# Reshaping a nanobody interface against Pantoea FliT

Target, FliT from Pantoea: MSHPLALLKEYQELLTLSNAMLENARQGQWEALLSCESTYVSSVERVARDNDAGVLSALQRAQIRPVLEQILNNETTLKTLLGERMQELRSLVTTSTQQQNIMTSYGNMAGNILYPKEQ

Starting nanobody (VHH): QVQLVESGGGLVQPGGSLRLSCAASGFTFGSYYMTWVRQAPGKGPEWIATIAFFDVTQYADSTKGRFTISRDNAKNTLYLQMTSLKPEDTALYYCARLLSLLYIGRGFAYRGPGTQVTVSS

Predicted complex (target, then binder):
Amino acid sequence: MSHPLALLKEYQELLTLSNAMLENARQGQWEALLSCESTYVSSVERVARDNDAGVLSALQRAQIRPVLEQILNNETTLKTLLGERMQELRSLVTTSTQQQNIMTSYGNMAGNILYPKEQ
Amino acid sequence: QVQLVESGGGLVQPGGSLRLSCAASGFTFGSYYMTWVRQAPGKGPEWIATIAFFDVTQYADSTKGRFTISRDNAKNTLYLQMTSLKPEDTALYYCARLLSLLYIGRGFAYRGPGTQVTVSS
């Protein structure tokens, strides 16, 4: 069962991770960025589950809101940088399986809708 | 089961306005980011806007200032108010449920079949 203080800490941890990912992208450390994928996905899933828990007070919402705003800003910037990287990779003439796997990973991380899911 | 159904599309003249709706069911609507994406013929999908928890919003530069995303959690409905429409806004518009702006693929996103918006004289 989630505690309201624990939820704020979870959002702060997600922000820290998104900052690190953004720094990797800015420095051209693309392999390091891609290696963060499973950790970031797990953290987002945890935040989503815990966000369903309990009623938050107005004070708690006010504390989380600026953290969420910064996470969204980081994700938006990351989408742009990943999109530019995908464009760069597409300009290479190649059909290798490794290249295709890299492009899929970038697309997933960039937030593009590459593969609609059946449900 | 998760369902998203868009409506409100149609033919509209340049400079016109249109309001799209997305009816959601099968999940806790307020627990996810809700997003509008469009796809013009022969082009890849283009992110338009997202509304996250606490109604925090983000917009793509191409639609910022002309489009407004909103939602009514009591009605499980997402909206996109579009104004000052241009021919380049012609596309299939669909809503998506996301866990984050960064991850749409890999089983974390659902989308509806879309509603067509055509901006033409």

The site was largely helical. The nanobody's CDR2 loop lay against target L56, I64, L68 and L72, beside the charged R65 and E69, while CDR3 covered target E37, Y40, V41, E75, L78 and M109. Numbering runs sequentially along each chain, without an antibody scheme, and all mutations belong to the binder.

Every structure, and every judgment of stronger, weaker or unchanged binding, came from computation rather than measurement. Each design was compared with the parent sequence, the best one up to that point.

## Design 1

L102R/I104Y/G107E was predicted to be very harmful. Binder L102 had packed against target Y40, E75, L78 and M109, while I104 met target G111 and G107 grazed target K117. The variant could not be placed reliably, perhaps because arginine brought charge into a largely hydrophobic patch.

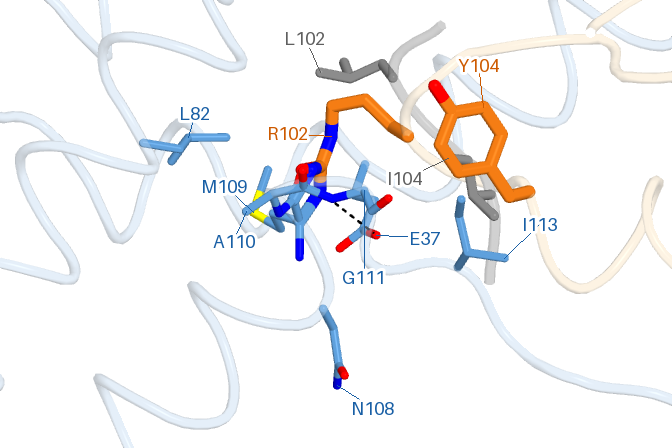
L102R/I104Y near target M109, G111 and I113, with old side chains gray, new ones orange and target residues blue. Each close-up shows one of several predicted models, with close polar atoms joined by dashes; the text counts only contacts that most of the models share.

## Design 2

With L102S/Y103I/R106G, the modelled interaction got weaker. The pose shifted: S102 only brushed the target, and I103 lay against target E75 and K79, away from the tyrosine's former site around Y40. Binder I104 took over packing on target Y40 and L78, but G106 offered nothing to replace the salt bridge with target E37.

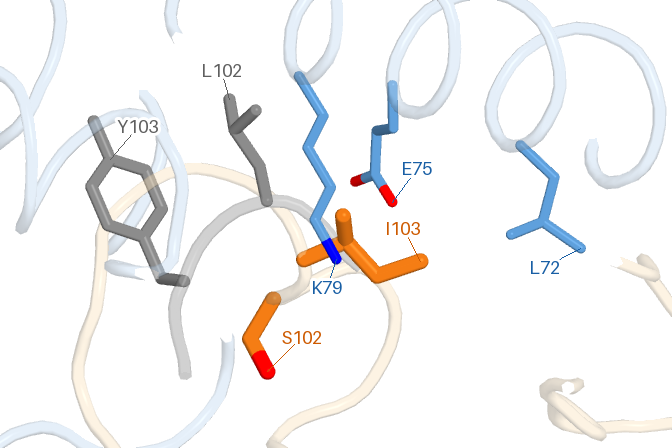
L102S/Y103I near target L72, E75 and K79, with the old binder laid onto the new pose.

## Design 3

Predicted binding was weaker for L101Y/I104H. Binder L101 had rested on target L72 and E75, bonding to the latter through its backbone, and I104 had touched target G111. Rigid rings may have fitted poorly here, although no dependable pose emerged to show it.

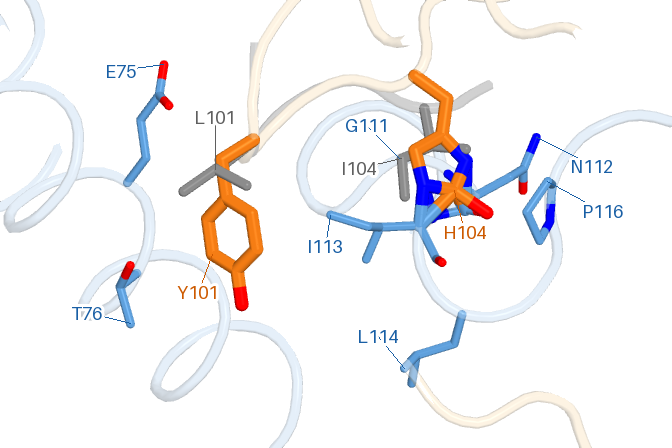
L101Y/I104H near target E75, T76, G111 and L114.

## Design 4

V56H/L99V/L101Y made the modelled interface deteriorate sharply. Binder V56 had sat among target R65, L68, E69 and L72, whereas L99 made only glancing contact. The new arrangement was uncertain, leaving the polar histidine and the recurring bulky Y101 as plausible causes.

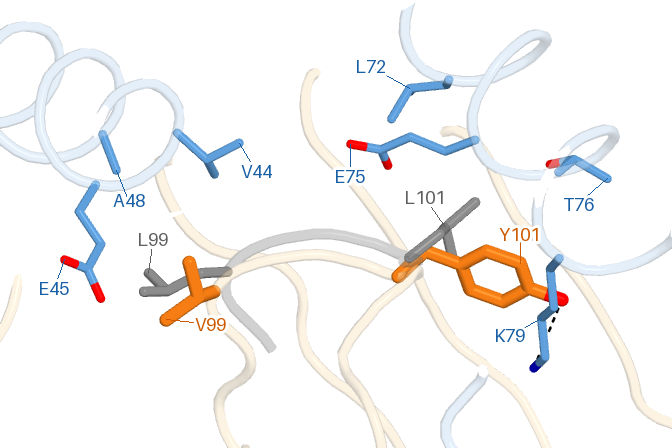
L99V/L101Y near target V44, A48, L72 and E75.

## Design 5

A52V/Q58Y/G105Y was expected to give a much weaker binder. Binder A52 and Q58 had both leaned on target L72, Q58 also hydrogen-bonding to target N73, while G105 skimmed target N108. All three residues grew, so crowding may explain the lack of a credible pose.

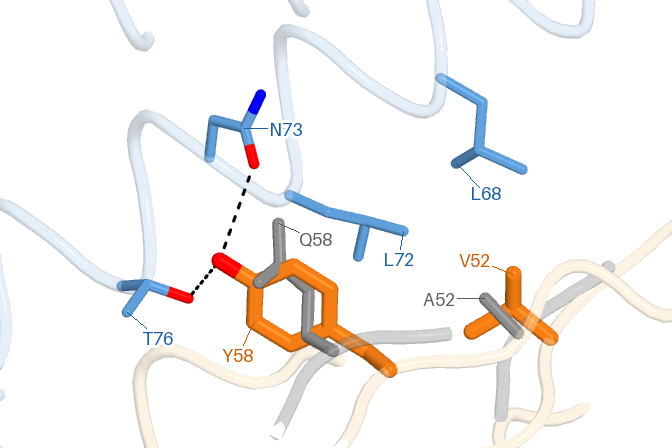
A52V/Q58Y near target L68, L72, N73 and T76.

## Design 6

After L102G/Y103I/R106Y, predicted binding was far weaker, and the complex could not be modelled with confidence. The mutations removed the leucine against target L78, the aromatic ring against target Y40 and V41, and the arginine paired with target E37. Together, these losses probably undermined CDR3.

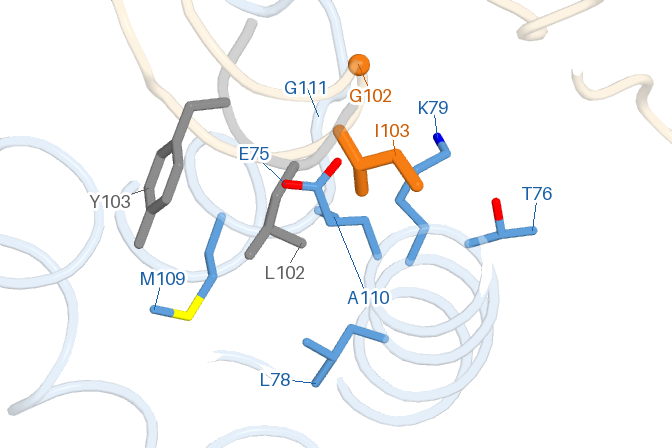
L102G/Y103I laid onto the earlier pose, near target E75, L78 and M109.

## Design 7

Y33M/F54D/S100R was predicted to be severely harmful. Binder Y33 had contacted target L72, S100 had met target V44, and F54 had nestled among target L56, R61, I64 and L68. Burying aspartate among those hydrophobic residues would likely be costly, but no reliable pose was available to inspect.

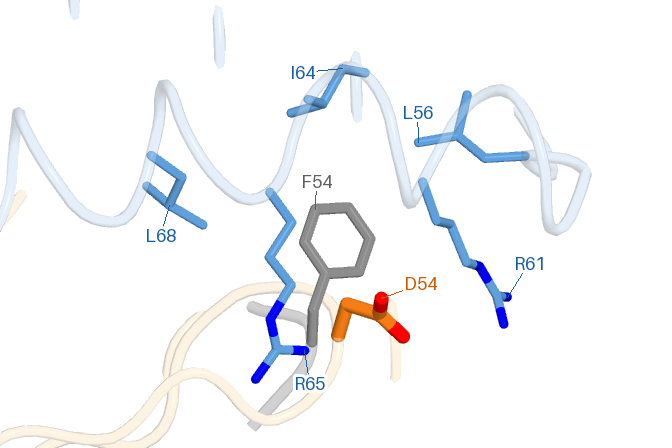
F54D near target L56, R61, I64, R65 and L68.

## Design 8

The modelled interaction got much weaker with F53W/L102K, and the binder's placement became uncertain. Tryptophan may have overfilled the space F53 occupied between target Y11, N51 and L68. Lysine, like arginine earlier, put a charge where leucine had packed against target Y40 and L78.

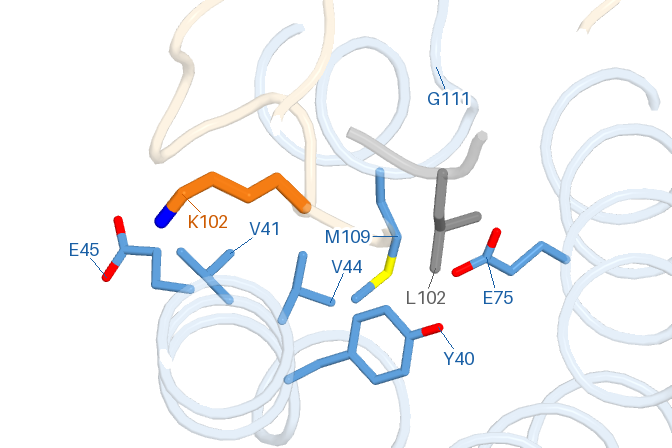
L102K laid onto the earlier pose, near target Y40, V44, E75 and M109.

## Design 9

T28S/Y103F improved the modelled interface and became the parent sequence. S28 hydrogen-bonded to target D52, which threonine had only grazed. F103 kept the packing on target E37, Y40, V41 and M109, suggesting that the tyrosine hydroxyl was dispensable. Binder L101 gained a backbone hydrogen bond to target K79, while R106 lost its salt bridge. Neither mutation was tested alone.

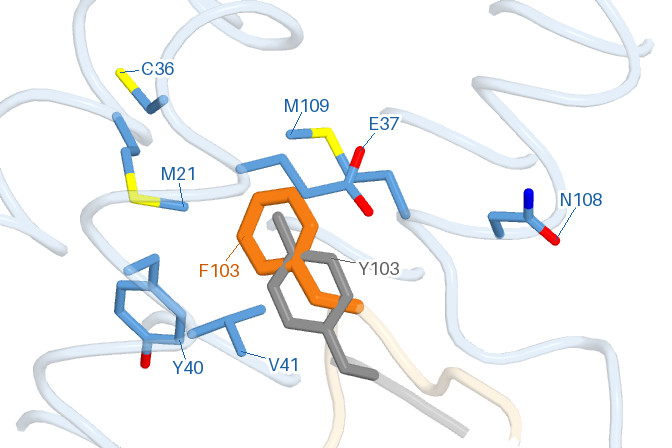
Y103F near target E37, Y40, V41 and M109.

## Design 10

For L102S/F103I, predicted binding was much weaker. As in design 2, the pose moved, serine made little contact, and isoleucine left the aromatic ring's site for target E75 and K79, here also touching T76. Binder L101 lost its packing on target L72 and its bond to target K79. The smaller pair apparently could not hold the loop in place.

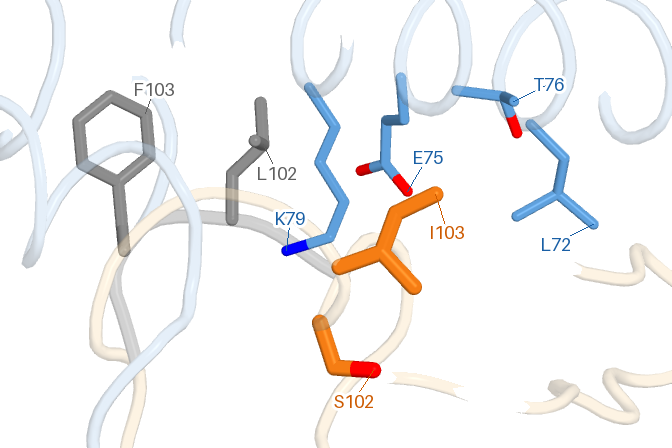
L102S/F103I near target E75, T76 and K79, with the old binder laid onto the new pose.

## Design 11

F54N/V56W greatly weakened the modelled interaction, leaving no trustworthy pose. Both original residues had packed against target L68. Asparagine probably supplied too little nonpolar surface, and tryptophan may have been too broad for the space between target R65 and L72.

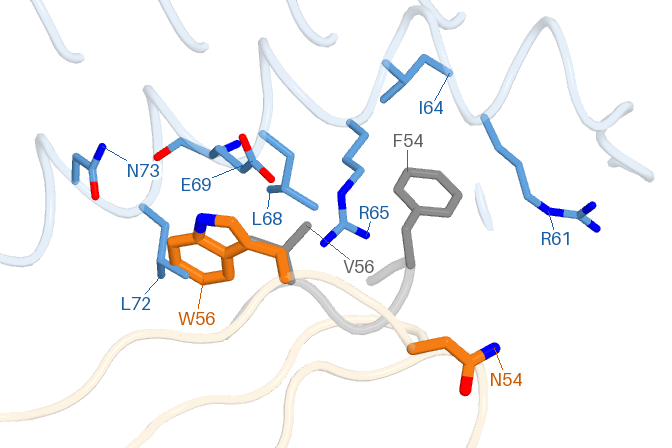
F54N/V56W laid onto the earlier pose, near target I64, R65, L68 and L72.

## Design 12

V56I/Q58R/R106Y was predicted to be helpful, and all three mutations were carried forward. I56 retained valine's neighbours with an extra carbon. R58 preserved the contacts with target L72 and N73, adding a salt bridge to target E69 and a hydrogen bond to its backbone. At 106, packing on target Y115 gave way to packing on target E37 and V41, with a hydrogen bond to E37.

Elsewhere, binder A52 and L99 gained packing, while S28 lost its bond to target D52 and F53 left target Y11. The benefit could not be assigned to one mutation.

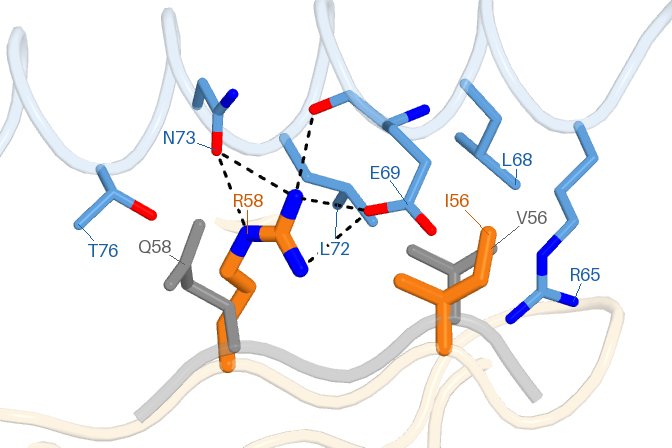
V56I/Q58R near target R65, E69, L72 and N73.

## Design 13

With I56H/G107I, the modelled interface deteriorated greatly. H56 kept isoleucine's neighbours and even hydrogen-bonded to target E69, while position 107 had no stable contact before or after. Binder Y106 lost packing on target E37 and framework contacts changed, but these small differences did not explain so large a decline.

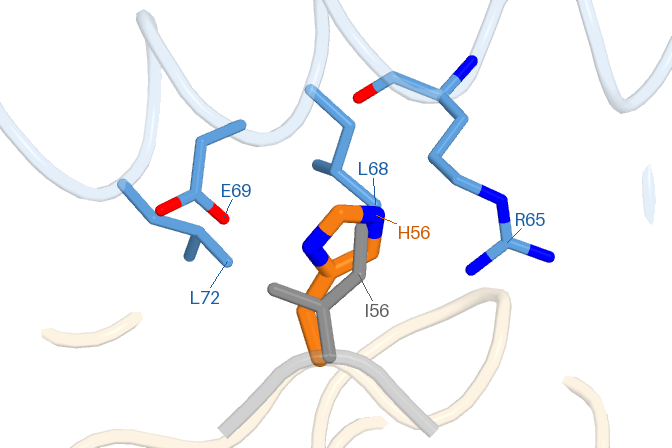
I56H near target R65, L68, E69 and L72.

## Design 14

F53N/A96N/S100L was expected to yield a far weaker binder. N53 exchanged packing on target A48, N51 and L68 for a hydrogen bond to target Y11. L100 reached target Y40 but gave up serine's bond to target E75, and binder W47 and L99 lost packing. Position 96 stayed off the interface, so any effect there was presumably indirect.

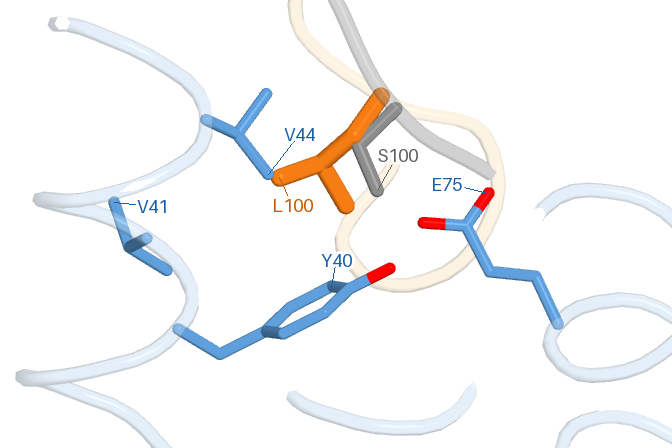
S100L near target Y40, V41, V44 and E75.

## Design 15

Y33A/R58K made predicted binding far weaker, with no convincing pose. Alanine removed a ring that had rested on target L72. Lysine kept the positive charge, but may have been unable to span target E69 and N73 as arginine's broad guanidinium group had.

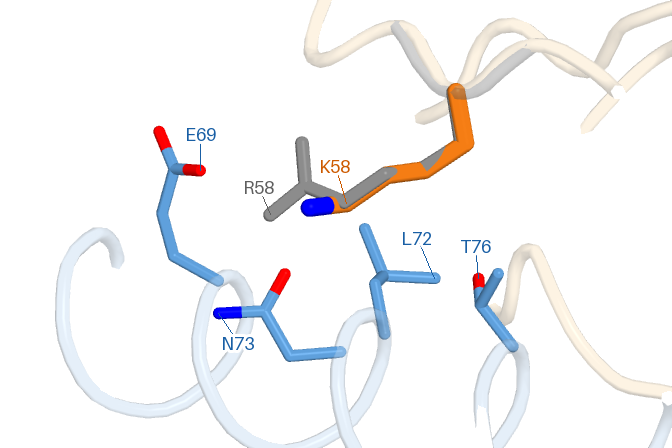
R58K laid onto the earlier pose, near target E69, L72 and N73.

## Design 16

The modelled interaction got stronger with S31A/F54L/L98T, which became the parent sequence. A31 lost serine's hydrogen bond to target D52 but still packed there, adding packing and a backbone hydrogen bond to target N51. L54 kept target R61, I64 and R65 while releasing L56 and L68. Binder F53 now reached target Y11 and L56, perhaps using the vacated room, and F108 gained target L114. Position 98 made no lasting contact either way, and the mutations' separate effects remained unknown.

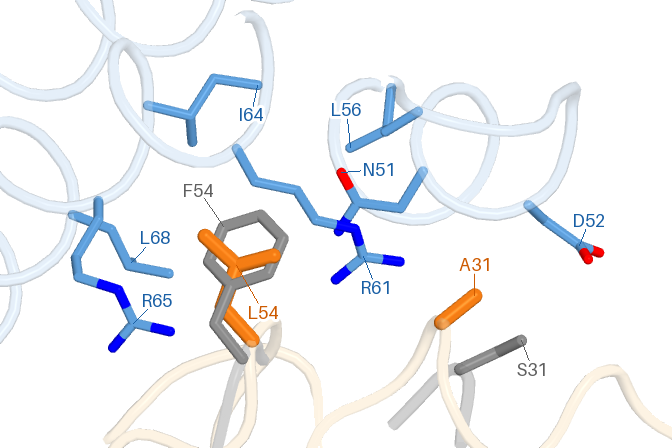
S31A/F54L near target N51, D52, L56, I64 and R65.

## Design 17

L54S/R58N/F103E was predicted to be highly harmful. It removed the leucine against target I64 and the charge paired with target E69, and put a carboxylate where phenylalanine had lain beside target E37 and Y40. Lost packing and charge repulsion could both explain why no reliable complex was found.

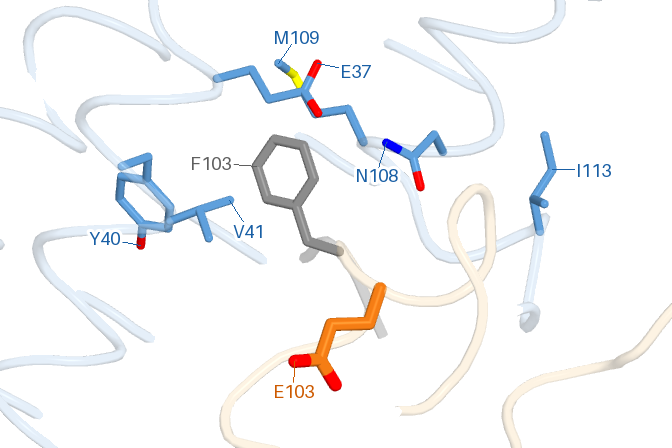
F103E laid onto the earlier pose, near target E37, Y40, V41 and M109.

## Design 18

After Y33F/A52Y/I56M, the modelled interface deteriorated severely. Y52 and M56 kept their predecessors' partners, but F33 lost steady contact with target L72. Binder A31 and L54 stopped packing on target N51 and I64, respectively, and R58 lost its bond to the backbone of target E69. Added bulk in CDR2 may have displaced these neighbours.

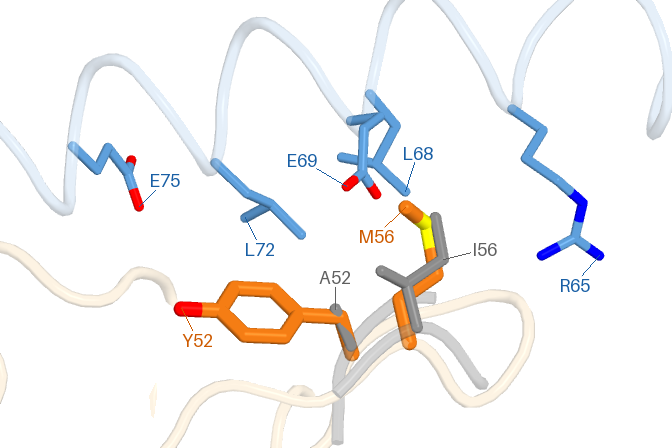
A52Y/I56M near target R65, L68, E69 and L72.

## The resulting nanobody

Design 16 was the best overall, with predicted binding far stronger than at the start. It carried T28S/S31A/F54L/V56I/Q58R/L98T/Y103F/R106Y.

Final sequence: QVQLVESGGGLVQPGGSLRLSCAASGFSFGAYYMTWVRQAPGKGPEWIATIAFLDITRYADSTKGRFTISRDNAKNTLYLQMTSLKPEDTALYYCARTLSLLFIGYGFAYRGPGTQVTVSS

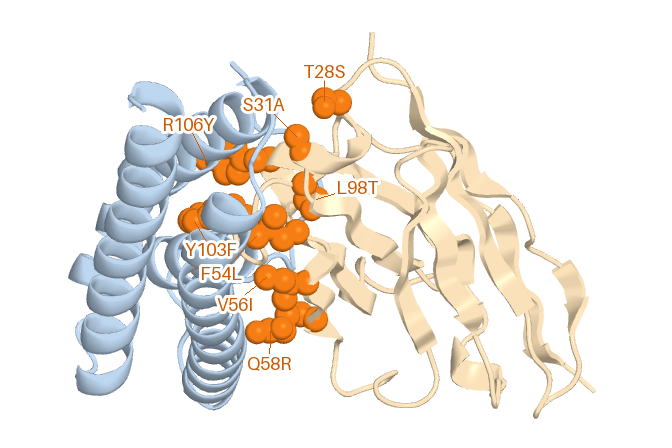
The final complex, with FliT pale blue, the nanobody pale orange and side chains that differ from the start as orange spheres.

## What FliT wants from a binder

Because mutations always came in groups, preferences at single positions are inferences. In CDR2, the predictions favored hydrophobic side chains along the target surface from L56 to L72: phenylalanine at binder position 53, leucine or phenylalanine at 54, and isoleucine or valine at 56. Binder Y33 and a small A52 flanked target L72, and R58 engaged target E69 and N73.

In CDR3, they favored leucines at 101 and 102 against target L72, E75 and L78, and an aromatic ring at 103 against target Y40, V41 and M109. Tyrosine at 106 could serve target E37 without a salt bridge.

The predictions argued against polar or charged replacements at binder positions 53, 54 and 102, loss of the ring at 103, added bulk at 52, and rings at 56 or 101. They favored preserving hydrophobic packing in both loops, with modest changes of shape and polar contacts around its edge.